Researcher: The surface to be covered is a patch of strands and loops on a DUF35 domain-containing protein from Actinomycetes, with aromatic and aliphatic side chains among charged ones.

The target is MTTEPLPLDDLTDPVVLWRASDGEPARLLGSRCRTCDARAFPSRSLCFGCLGTDLEPLALGPAGVLYSYSTVRVSASRAVPYTLGYVDLPEGPRVLAELGGDPDRYRPDQPVHLAVAADGSWSFVPAEEAPHE

The starting minibinder is GEIEELFRRVREALEELRRKGGPKGAREFRNLRDEFIQYKANERNATPEQRRVLRRELRETLRIINRLLRQ

Computed backbone of the complex, before any changes:
């Protein structure tokens, strides 16, 4: 399976976002060990579960479920406030991510969705529930 | 040996990331810590080839942490 790279920030593996085609939503890119089924984000070349190297790409999300979150209001290193959440992805990994949207509206078990900015930064935001559905 | 030194350096870097890291650091800290614990637990049974790949992964992990700490 071939993955095409997306623009990414300088601090992560350059293949942490993946899109099947330009019209499809972006997903996170992890890996699955074919030997022991351990699943990782970001993708790895060595399985943490068994040290095997038979790993395949695994697309994650873009939908997930917010497990927990915390708003940081004091930081020496960047502007505050910002909110971090643990997001459970259906493919297995739990990912710690920045959360966008209104911090007063987060709740546990809330559906969330990957959002990717034009500069390639990524976060999760509350999934919008429109009456149309 | 070299792999023990790399584990020590990664452990120290992870602790620094936990203390200083900001949102990107916190995001990467949890993901990296859980994998680091498993790599360490499995290292004693690693073949020479697995050890070579593990050293490469540990060096890359250290590079990532050090970049996050510079934010």
């Amino acid at each position: 399976m071939t993955t095409e790279p997306l623009p990414l920030d300088d601090l992560t593996d350059p293949v942490v976002l993946w899109r099947a085609s330009d019209g499809e939503p972006a997903r996170l890119l992890g890996s699955r060990c074919r030997t022991c089924d351990a699943r990782a984000f970001p993708s790895r070349s060595l399985c943490f579960g068994c040290l095997g190297t038979d790993l395949e790409p695994l697309a994650l999300g873009p939908a997930g479920v917010l497990y927990s979150y915390s708003t940081v209001r004091v930081s020496a290193s960047r502007a505050v406030p910002y909110t971090l959440g643990y997001v459970d992805l259906p493919e297995g990994p739990r990912v710690l991510a920045e959360l966008g949207g209104d911090p007063d509206r987060y709740r546990p078990d809330q559906p969330v969705h990957l959002a990717v900015a034009a500069d390639g930064s990524w976060s999760f935001v509350p999934a919008e529930e429109a009456p149309h559905e | 040996g070299e792999i023990e030194e790399l584990f020590r350096r990664v452990r120290e870097a992870l602790e620094e990331l936990r203390r200083k890291g900001g949102p990107k650091g916190a995001r990467e800290f949890r993901n990296l810590r859980d994998e680091f614990i498993q790599y360490k637990a499995n290292e004693r049974n690693a073949t020479p080839e697995q050890r070579r790949v593990l050293r490469r992964e540990l060096r890359e992990t250290l590079r990532i942490i050090n970049r996050l700490l510079r934010q």

Modeller: All structures and binding effects here are computed, and none has been checked by experiment. Each round is compared with the parent, the best design so far. The starting binder has no reliable placement on the target.

Researcher: Tell me whether the N42S/I64V variant gains or loses predicted affinity.

Modeller: It loses affinity in the prediction. Both side chains shrink, in binder helices 2 and 3 respectively. Neither design docks convincingly, so contacts cannot explain the loss.

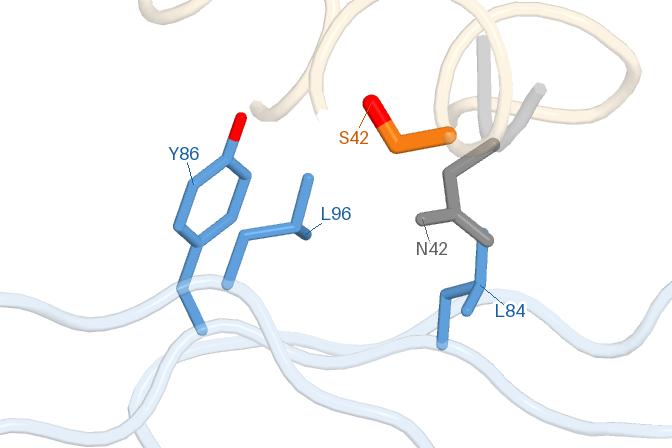
N42S near target Leu84, Tyr86 and Leu96, with the old binder overlaid on the new pose, the old side chain gray, the new orange and target residues blue. In every panel, a dashed line is a polar contact in that particular model; the text goes by what most predictions agree on, which may be fewer bonds.

Researcher: What would you expect K20R/L68Y to do to binding strength?

Modeller: Probably weaken it. Helix 1 keeps a positive charge and helix 3 gains an aromatic ring, but the binder's position remains uncertain.

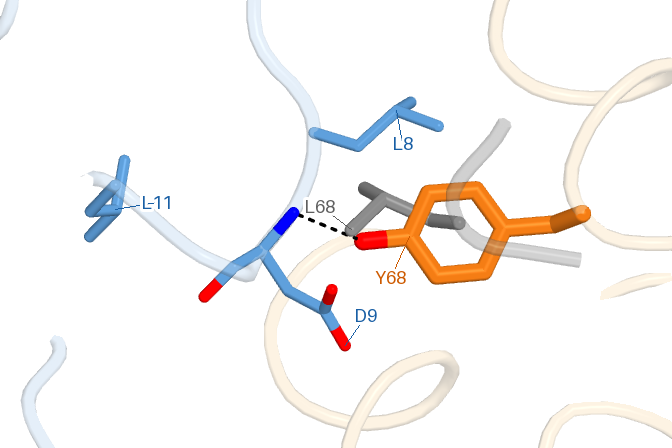
L68Y with target Leu8, Asp9 and Leu11.

Researcher: Is E35R expected to increase affinity?

Modeller: No, a decrease is expected. It reverses a charge on helix 2, with no dependable contacts to show why that hurts.

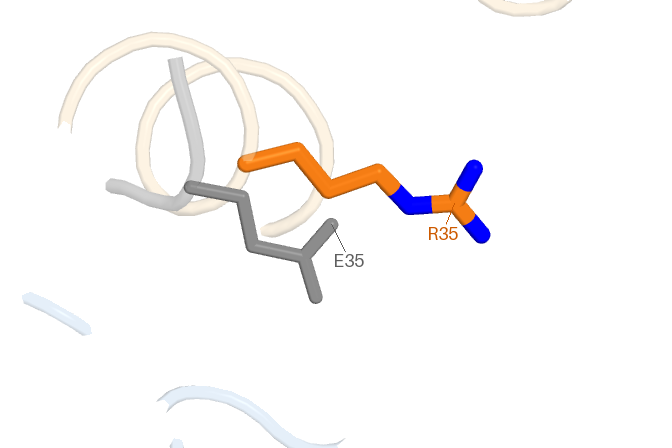
E35R, old binder overlaid on the new pose, with no target residue close enough to draw.

Researcher: Would swapping the parent for N31E/N42K improve our hit?

Modeller: No, it is a predicted setback. Two neutral amides on helix 2 become oppositely charged residues, and the docking stays unresolved.

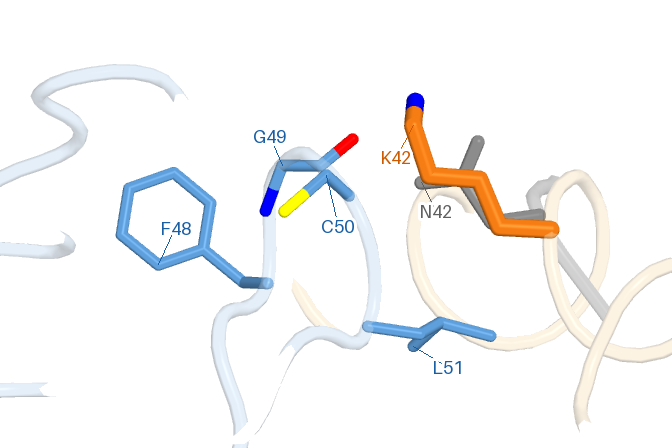
N42K with target Phe48, Gly49, Cys50 and Leu51.

Researcher: Quick check on P23Q/Q38M: gain, loss or wash?

Modeller: A computed loss. Helix 2 gives up a rigid proline and trades a glutamine for a greasier methionine. Without a trustworthy interface, I cannot blame either.

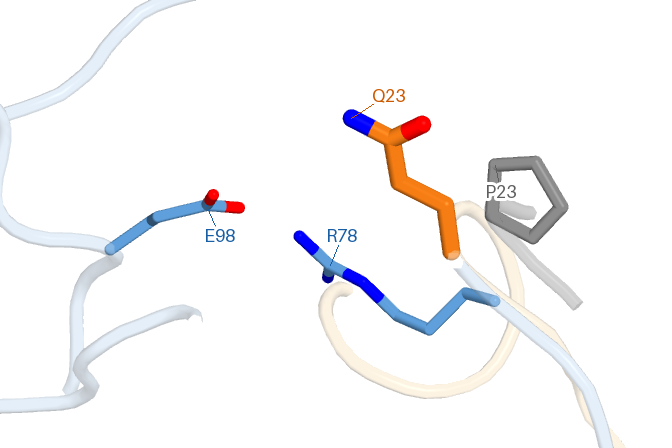
P23Q near target Arg78 and Glu98, old binder overlaid on the new pose.

Researcher: Is binding worse or better with N42L?

Modeller: Worse, as modelled. Leucine now joins serine and lysine in failing to settle the binder, though only leucine is tested alone at this position.

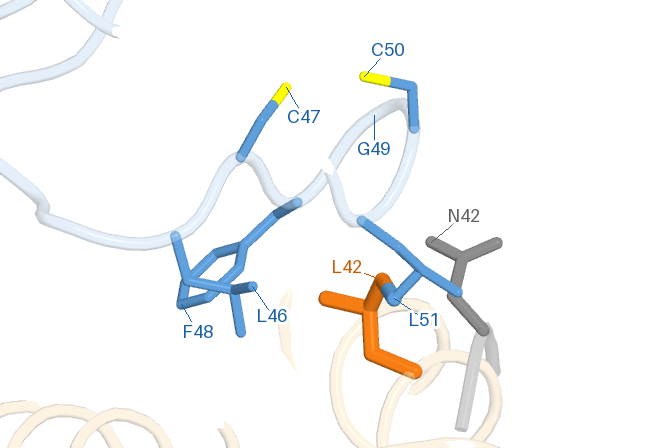
N42L with target Leu46, Cys47, Phe48, Gly49, Cys50 and Leu51.

Researcher: Does Y39H gain or lose affinity?

Modeller: It is predicted to lose affinity. The ring on helix 2 becomes smaller and more polar, but I cannot assign a partner to either version.

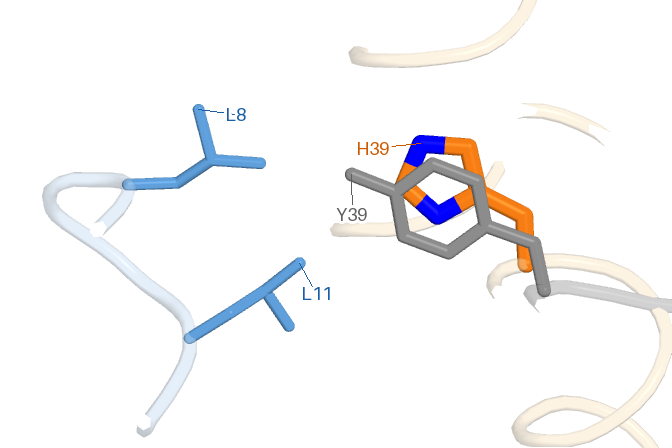
Y39H near target Leu8 and Leu11, old binder overlaid on the new pose.

Researcher: What should A26E/N42S do to binding strength?

Modeller: Probably weaken it. Helix 2 gains an acid and has its asparagine shortened, and again no credible complex reveals a cause.

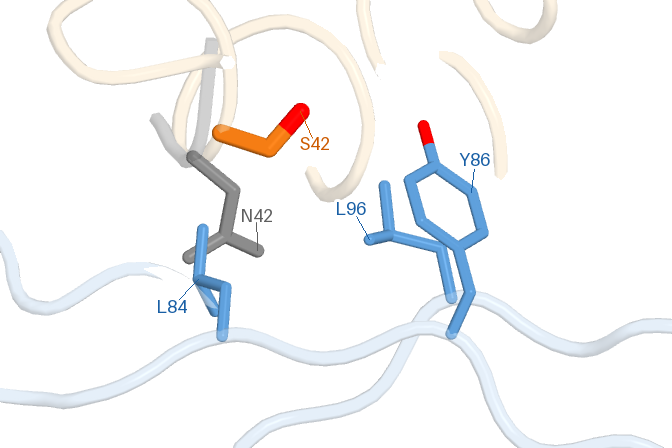
N42S near target Leu84, Tyr86 and Leu96, old binder overlaid on the new pose.

Researcher: Is R67L expected to raise affinity?

Modeller: No, a drop is expected. A hydrophobic side chain replaces a positive one on helix 3, and the binder still finds no definite site.

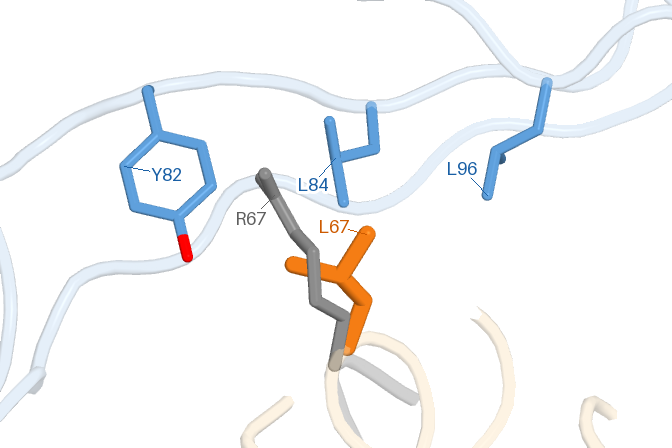
R67L near target Tyr82, Leu84 and Leu96, old binder overlaid on the new pose.

Researcher: Would P23A/K24H improve on the parent?

Modeller: No, the prediction is a setback. The start of helix 2 loses its proline and a lysine's charge, in a complex too uncertain to interpret.

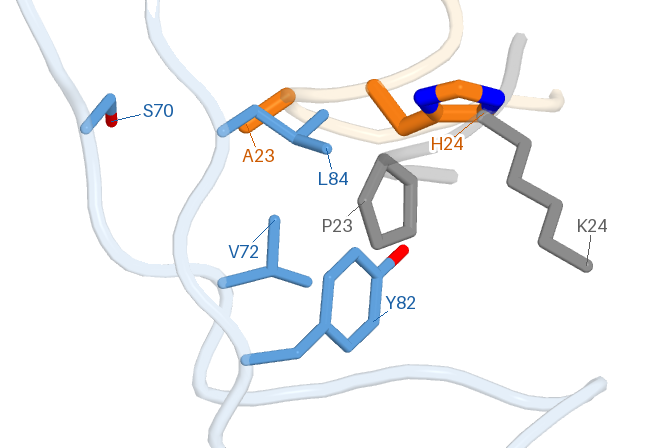
P23A/K24H near target Ser70, Val72, Tyr82 and Leu84, old binder overlaid on the new pose.

Researcher: E57N: gain, loss or wash?

Modeller: A predicted loss. An acid on helix 3 becomes a shorter, neutral amide. No firm contacts account for it, and the starting design remains the parent.

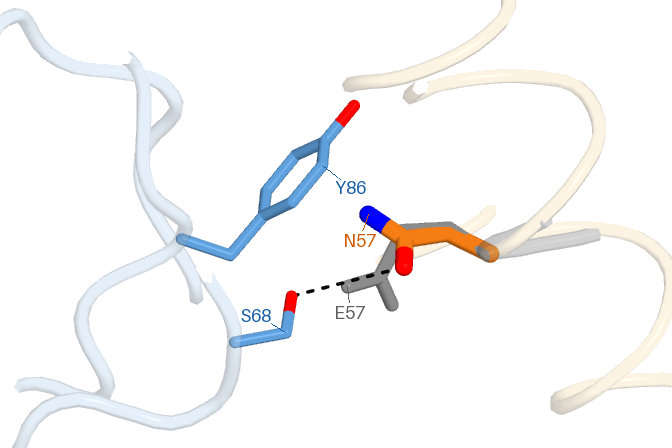
E57N near target Ser68 and Tyr86, old binder overlaid on the new pose.

Researcher: Is binding worse or better with L32Y/D34F?

Modeller: Better in the prediction, and the binder now has a credible pose. On helix 2, Tyr32 rests against target Pro42 and Arg44, while Phe34 meets target Phe48. Rings offer broad faces to proline, arginine and other rings, so they plausibly give the helix a foothold on this loop. The substitutions come together, so neither gets sole credit. Both carry forward.

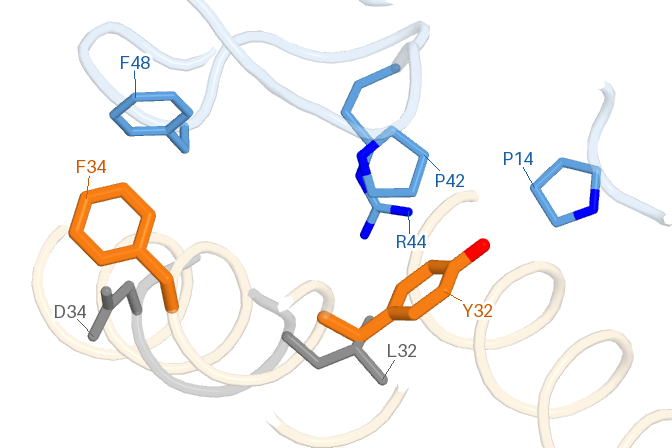
L32Y/D34F with target Pro14, Pro42, Arg44 and Phe48.

Researcher: Does E35F gain or lose affinity against that parent?

Modeller: It gains a great deal of predicted affinity. Binder Glu35, on helix 2, lies against target Arg44 and Phe48 and forms a salt bridge with the arginine. Phe35 gives up the bridge, keeps both neighbours and also reaches target Ala40 and Phe41. I infer that filling this largely nonpolar patch is worth more than pairing charges. The earlier arginine offers no such hydrophobic ring, though it comes from an undocked design.

Elsewhere, binder Glu57 gains a hydrogen bond to the backbone of target Ser45. Binder Asn31 loses its bond to the backbone of target Leu96, and Tyr32 leaves target Arg44. E35F joins the parent.

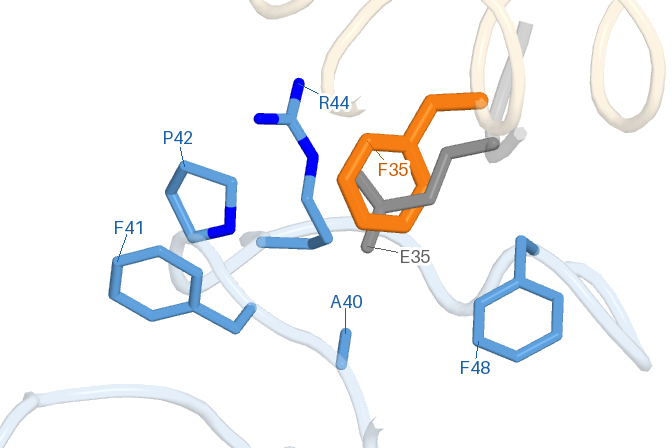
E35F with target Ala40, Phe41, Pro42, Arg44 and Phe48.

Researcher: What would you expect V53I to do?

Modeller: Probably nothing much. On helix 3, valine and isoleucine both sit against target Leu46 and Thr53. The extra carbon finds no new partner, and the parent keeps its valine.

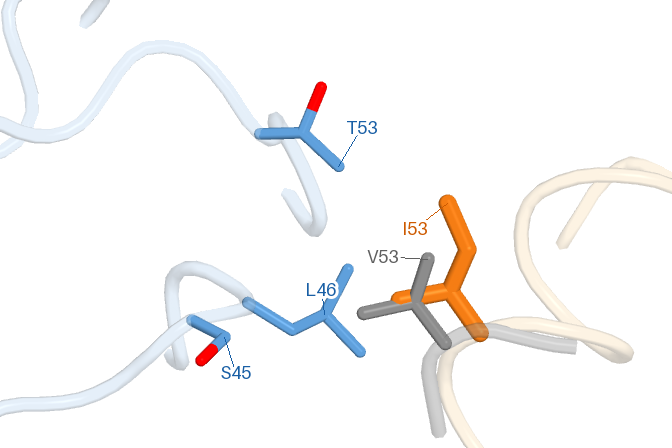
V53I with target Ser45, Leu46 and Thr53.

Researcher: Is V53L/E57Q expected to increase affinity?

Modeller: Yes, an increase is expected, although the local contacts thin out. Binder Leu53 keeps target Leu46 but loses target Thr53. Binder Glu57 has a salt bridge to target Arg44 and hydrogen bonds to the side chain and backbone of target Ser45, whereas Gln57 only grazes those residues and Leu46.

Further away, binder Arg30 gains a hydrogen bond to the backbone of target Arg94, Phe35 reaches target Pro42, and Tyr39 reaches target Leu51. Hydrogen bonds disappear between binder Gly22's backbone and target Tyr82, and between binder Tyr39 and target Arg44. Loosening helix 3 may let helix 2 seat better, but I cannot separate the two substitutions. Both carry forward.

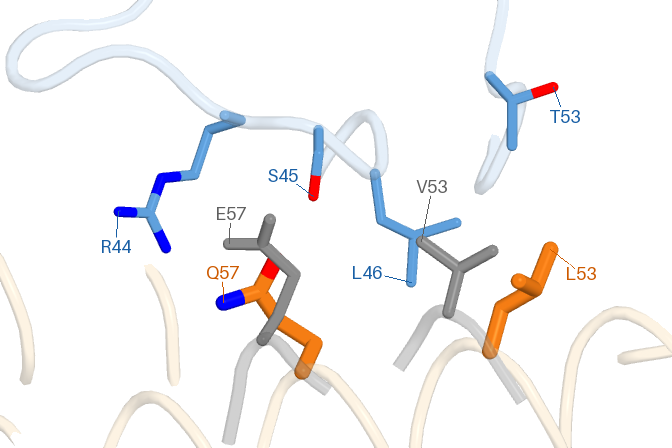
V53L/E57Q with target Arg44, Ser45, Leu46 and Thr53.

Researcher: Would swapping the parent for R30D/N31E improve our hit?

Modeller: No, it is a large predicted setback. On helix 2, Arg30 lies across target Tyr86 and Leu96 and bonds to the backbone of Arg94, while the short Asp30 holds no lasting contact. Binder Asn31 touches target Pro42, whereas Glu31 forms a salt bridge with target Arg44 and meets Phe48, with the binder in a different pose. Losing the arginine's hold on the strands may be the cost, but neither substitution is isolated. The parent stays.

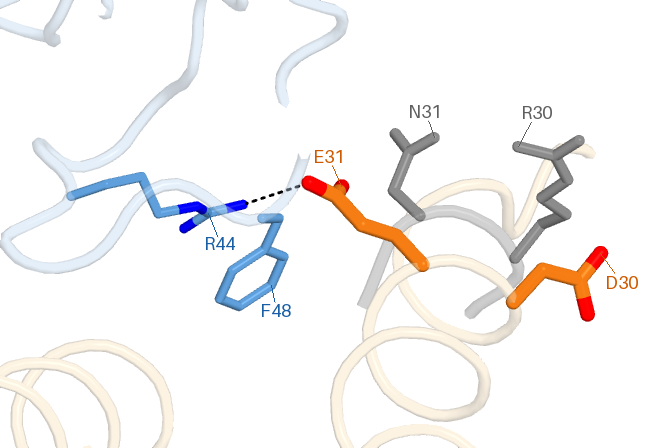
R30D/N31E near target Arg44 and Phe48, old binder overlaid on the new pose.

Researcher: Which design comes out best overall?

Modeller: The one carrying L32Y/D34F/E35F/V53L/E57Q, which is predicted to bind far better than the start and has a confidently modelled interface.

Its sequence is GEIEELFRRVREALEELRRKGGPKGAREFRNYRFFFIQYKANERNATPEQRRLLRRQLRETLRIINRLLRQ

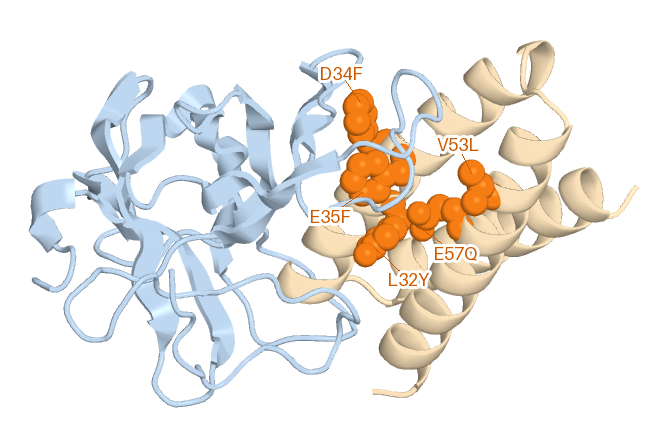
The final complex, target pale blue and binder pale orange, with side chains that differ from the start as orange spheres.

Researcher: What does this target want from a binder?

Modeller: The predictions favor an aromatic face on helix 2 against the target's loop around Phe48. Binder Phe35 has the clearest support, with Phe34, Gln38 and Tyr39 also meeting Phe48. Binder Tyr39 and Asn42 hydrogen-bond to the loop's backbone and join Gln50 against target Leu51, while aliphatic Leu53 and Leu54 cover target Leu46. Tyr32 arrives with a helpful pair but keeps no clear contact.

On the strands, the models favor long side chains, with binder Arg30 across target Tyr86 and Leu96 and binder Arg27 on target Trp122. Binder Pro23 nestles against target Arg78, Tyr82 and Glu98, the backbones of binder Lys20 and Gly22 bond to target Ser77, and binder Arg67 pairs with target Asp13. Those contacts describe the final model and are not individually tested in it.

The predictions argue against placing acids at binder positions 30 and 31 together, and against chasing a salt bridge to target Arg44. Both rounds that give one up improve, and the round that adds one does much worse. Close nonpolar packing and backbone hydrogen bonds appear to suit this surface better.